The target is phenylethanolamine N-methyltransferase from Laurasiatheria.

Target sequence: MSAADPNPAAGAALDSHADPGRAAVASAYQRFEPRAYLRNNYAPPRGDLSSPDGVGPWKLRCLAQTFATGEVSGRTLIDIGSGPTIYQLLSACTHFEDITMTDFLEANRQELGLWLREEPGAFDWSTYSQHVCLIEGKGELWQEKERQLRARVKRVLHIDVHQPQPLGAGSLAPLPADALVSAFCLEAVSPDLASFQRALDHITTLLRPGGHLLLIGALEESWYLAGEARLVVVPMCKEEVMDALVRSGYEVRDLRTYAMPACLQTGVDDVKGIFFAWAQKKVGV

Starting binder sequence: MSLLEEFLDDDFDIDDLDLEDDEEIEEFFEEIAREVREEVRGSSPEKRKLAIAIIQVHGVSAREAREEGSVNFVRNTLEWFRAAVRGFLR

All structures and outcomes described here are computed from models of the binding interface rather than measured.

The first trial puts E68I in the binder's third helix, and predicted binding is stronger than for the starting design. With glutamate here the binder cannot be placed reliably on the target, whereas the isoleucine rests against target R256. Arginine has a hydrocarbon stem beneath its charged tip, which may explain why a nonpolar neighbour suits it. The mutation is carried forward.

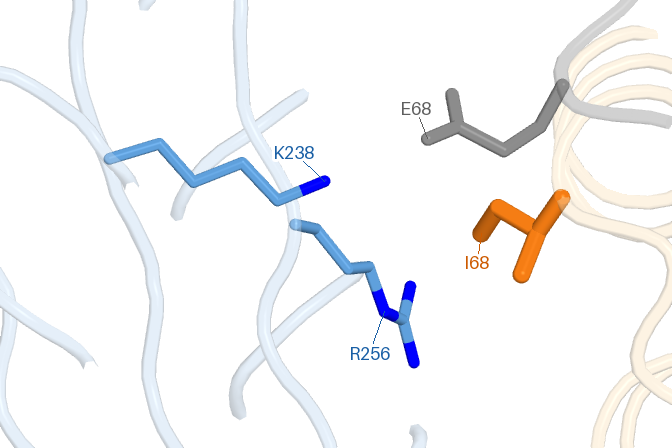
Binder mutation E68I beside target K238 and R256, with the old side chain in gray, the new one in orange and target residues in blue. In every panel, a dashed line is a polar contact in that particular model; the text goes by what most predictions agree on, which may be fewer bonds.

The A83N variant, altered in the fourth helix, is predicted to bind more strongly than the running best. Alanine and asparagine both only graze G137 in a target loop, so the contacts do not explain the gain. A83N is retained alongside E68I.

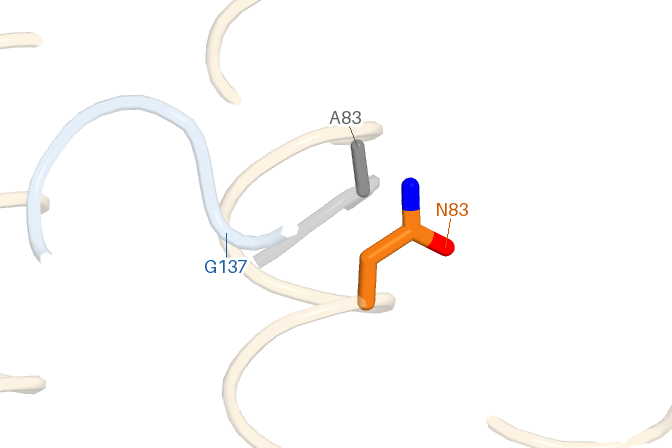
Binder mutation A83N near target G137.

With N76Y installed, the design is expected to prove a far inferior binder. The asparagine, on the fourth helix, lightly brushes target A68 and T69, while the tyrosine leans on T69 alone. The ring may be too bulky for a position so near the target helix, and N76 stays.

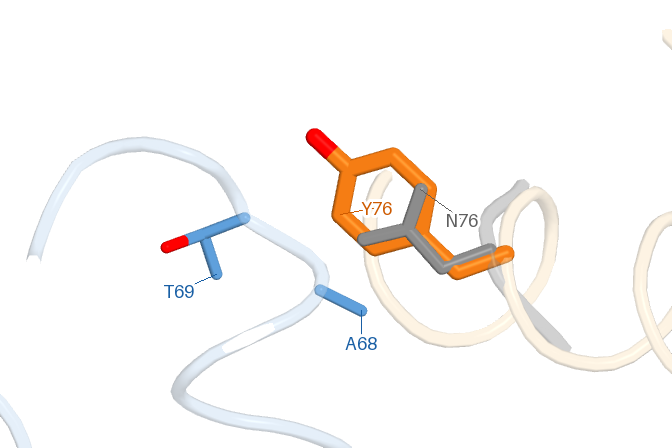
Binder mutation N76Y with target A68 and T69.

Given V60A, the model expects essentially unaltered binding. Valine on the third helix lies against target P52 and R61, and alanine keeps only the contact with R61. The proline contact therefore seems to contribute little from this position. The running best keeps its valine.

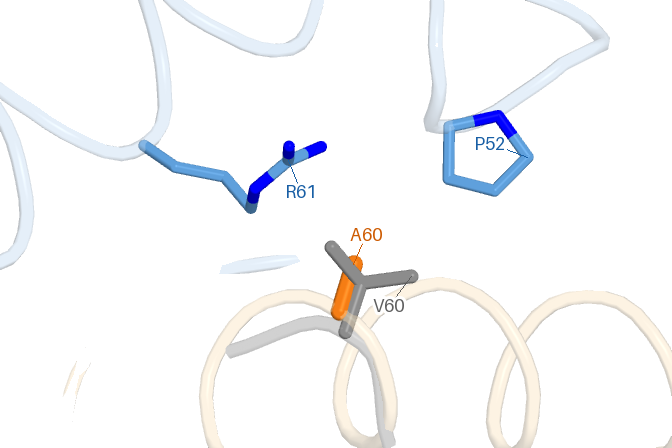
Binder mutation V60A with target P52 and R61.

With W80Y in place, modelled binding is weaker than for the running best. The fourth-helix tryptophan spreads over target A64, Q65, A68, I135 and E136. Tyrosine loses Q65 but donates a hydrogen bond to the backbone of A64, and binder F73 gains a contact with target W278. These additions apparently do not replace the broad indole surface, which bridges two helical segments of the target. W80 is kept.

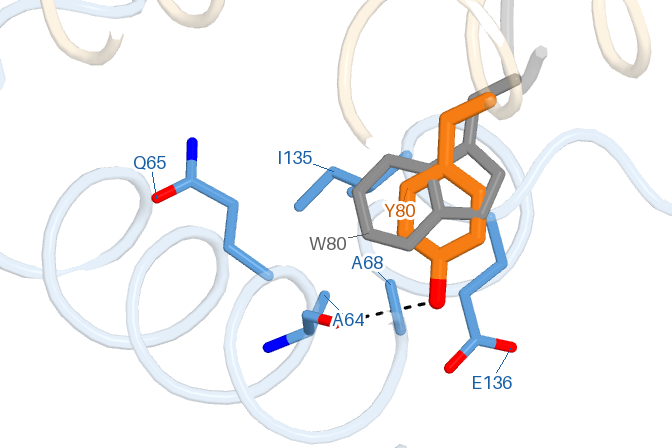
Binder mutation W80Y among target A64, Q65, A68, I135 and E136.

The H58F variant is computed to bind far less strongly. Histidine on the third helix forms a hydrogen bond with the backbone of target I135, and with phenylalanine the model finds no dependable arrangement of the complex. A phenyl ring has no nitrogen to make that bond, suggesting that the histidine serves as a polar anchor. The mutation is dropped.

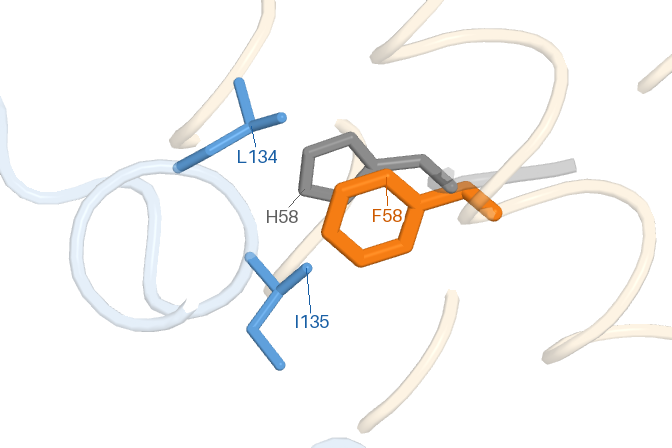
Binder mutation H58F beside target L134 and I135.

Carrying V57A+W80L, the design is predicted to be a much poorer binder. In the running best, V57 on the third helix covers target L134 and I135, adjoining the patch under binder W80. Once both side chains shrink, the binder's placement becomes uncertain. Lost nonpolar surface is a plausible cause, although the effect cannot be divided between the mutations. Neither is kept.

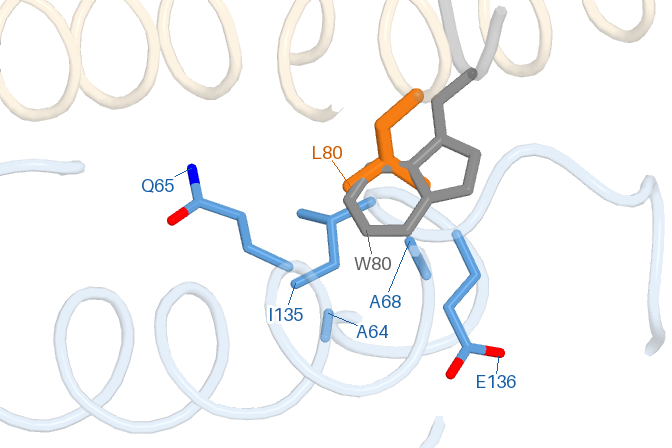
Binder mutation W80L with target A64, Q65, A68, I135 and E136.

For S61N+F73R, the model expects greatly diminished binding. Binder S61 on the third helix skims target R61 and Q65, and binder F73 on the fourth sits against target T69, but the variant has no well-defined docking position. Asparagine might crowd the interface, or arginine might be repelled by nearby target R256. The trial does not separate these possibilities, and both mutations are set aside.

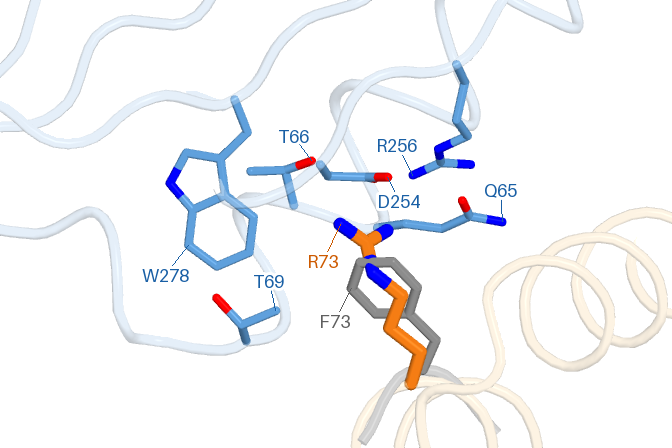
Binder mutation F73R, with the variant laid onto the earlier design's pose, near target Q65, T66, T69, D254, R256 and W278.

With F88L in place, predicted binding is stronger than for the running best. Neither residue, near the end of the fourth helix, makes a lasting contact with the target. Any benefit is presumably indirect, perhaps arising through the binder's own packing. F88L joins the retained mutations.

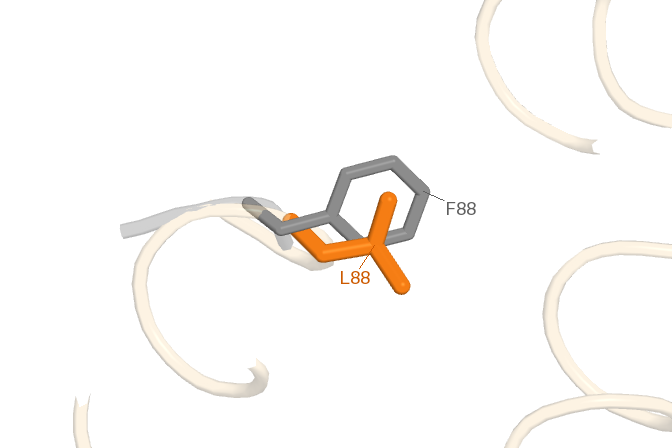
Binder mutation F88L, with no target residue close enough to be drawn.

The A62L+F73M variant is predicted to bind far more strongly. Position 62 on the third helix has no persistent target partner before or after the change. At position 73, methionine preserves the contact with target T69 and also reaches target Q65. Its flexible chain may follow the helix surface better than a rigid ring, while the leucine may brace the binder internally, but neither can be credited alone. Both are carried forward.

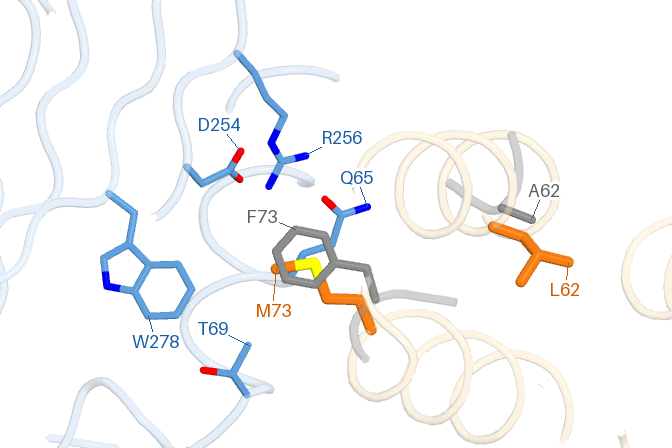
Binder mutations A62L+F73M with target Q65, T69, D254, R256 and W278.

With V60Y installed, the design is expected to be a roughly equivalent binder. Tyrosine keeps the valine's contacts with target P52 and R61 and adds target D53, while binder S61 gains a backbone hydrogen bond to target Q65. Together with V60A, this suggests a tolerant position where extra contact brings little benefit. The running best is unchanged.

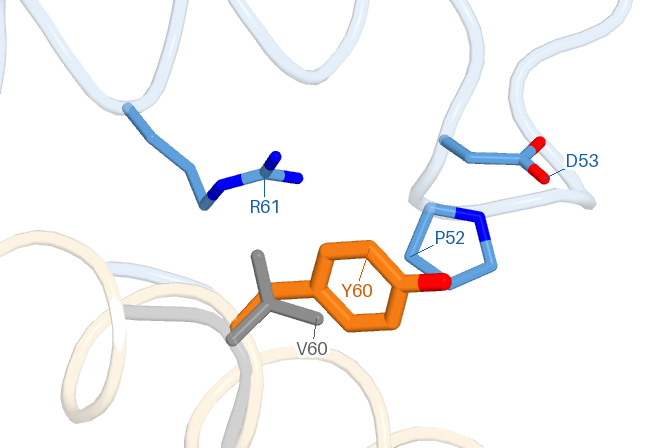
Binder mutation V60Y with target P52, D53 and R61.

Given E64L, the model expects sharply reduced binding. The third-helix glutamate lies along target R61, forms a salt bridge with it and hydrogen-bonds to target Q65. Leucine still touches R61 but can make neither polar interaction, and binder M73 and W80 both lose contact with Q65. Binder S61 gains a contact with R61 and a backbone hydrogen bond to Q65, apparently too little to replace the carboxylate. E64 remains.

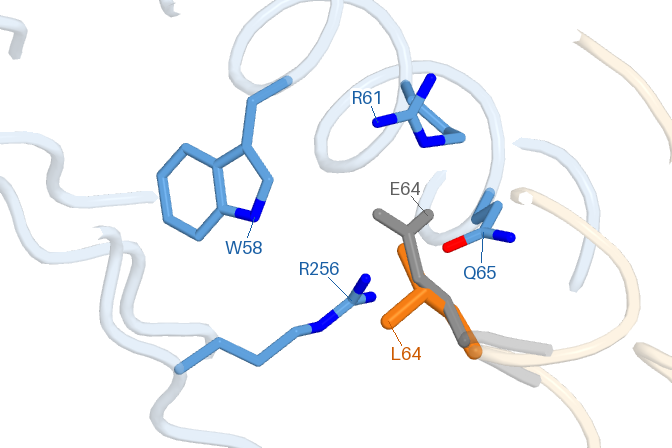
Binder mutation E64L among target W58, R61, Q65 and R256.

With N72Y in place, computed binding is far weaker than for the running best. The asparagine on the fourth helix hydrogen-bonds to the backbone of target T69. Tyrosine bonds to the backbone of target A68 instead and presses against both residues, and binder A53 comes to touch target L134. However, binder N76 loses the hydrogen bond that it makes to the A68 backbone in the running best. The ring probably disrupts a pair of well-placed backbone interactions, and the mutation is not kept.

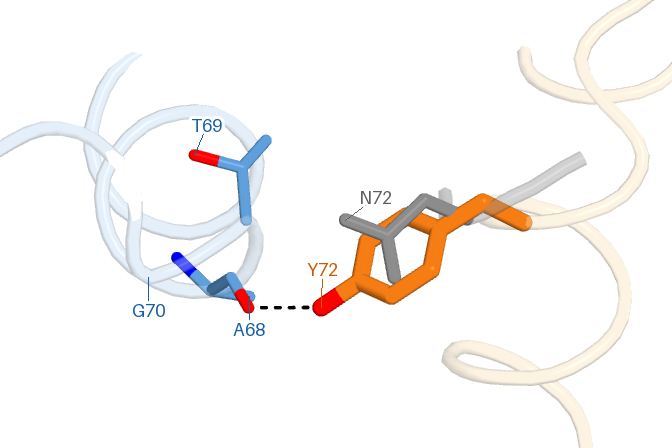
Binder mutation N72Y beside target A68, T69 and G70.

The Q56Y variant is predicted to bind much less strongly. Glutamine and tyrosine both meet target P52 from the third helix, so that contact does not explain the drop. Elsewhere, binder E64 loses its packing against target R61, and binder M73 parts from target Q65, hinting that the larger ring shifts the binder. Q56 is retained.

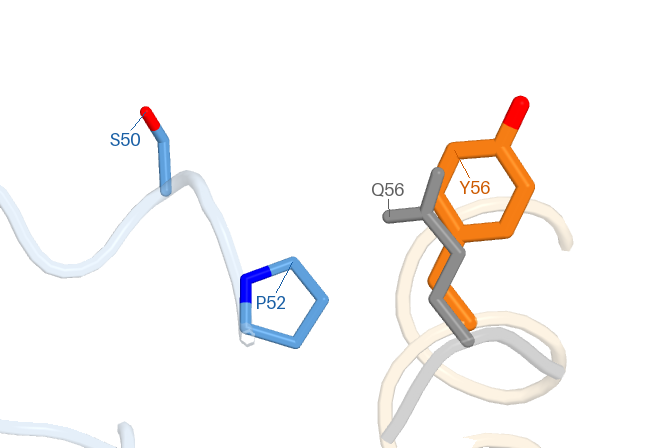
Binder mutation Q56Y near target S50 and P52.

With I68E installed, restoring the starting residue, the design is expected to prove a far inferior binder. The isoleucine's contact with target R256 disappears, and the glutamate lies close to the similarly charged target D254. Binder I54 gains a contact with target L134, but binder E64 loses its packing against target R61 and its hydrogen bond to target Q65. Charge repulsion is a likely cause and would also fit the first trial. I68 stays.

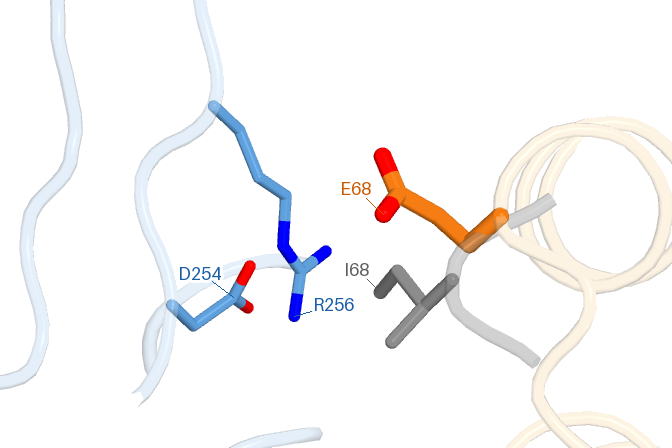
Binder mutation I68E with target D254 and R256.

The best design overall carries A62L+E68I+F73M+A83N+F88L. Its interface is modelled with confidence, and its predicted binding is far stronger than that of the starting design.

Final binder sequence: MSLLEEFLDDDFDIDDLDLEDDEEIEEFFEEIAREVREEVRGSSPEKRKLAIAIIQVHGVSLREAREIGSVNMVRNTLEWFRNAVRGLLR

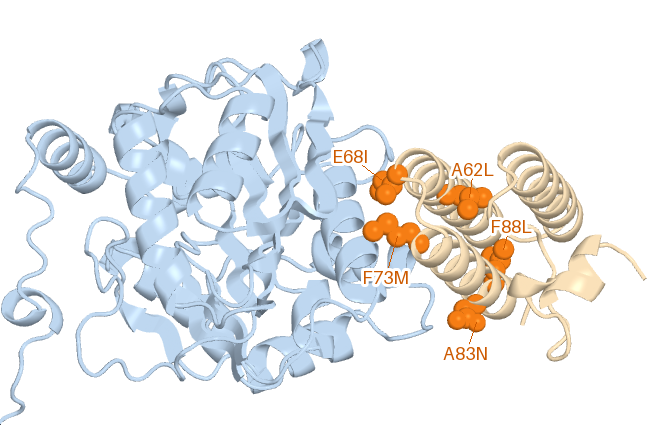
The whole final complex, with the target in pale blue, the binder in pale orange and side chains that differ from the start as orange spheres.

The predictions favor a binder that combines nonpolar cover with specific polar anchors along its third and fourth helices. Tryptophan at binder position 80 spans the target surface from A64, Q65 and A68 to I135 and E136, with binder V57 covering the adjacent L134 and I135. Glutamate at binder position 64 pairs with target R61 and Q65, whereas binder position 68 fares better with nonpolar isoleucine against target R256. Binder H58, N72 and N76 supply hydrogen bonds to the target backbone, and binder Q56 rests on target P52. Methionine at binder position 73 is favored in combination with leucine at 62, while N83 and L88 help for reasons the contacts leave open. Binder position 60 accepts both smaller and larger side chains.

The predictions disfavor an acidic residue near target D254, loss of the carboxylate facing target R61, and a smaller side chain at binder position 80. They also disfavor phenylalanine at binder position 58 and tyrosine at 56, 72 or 76, even where the ring makes closer contact than the polar residue it replaces.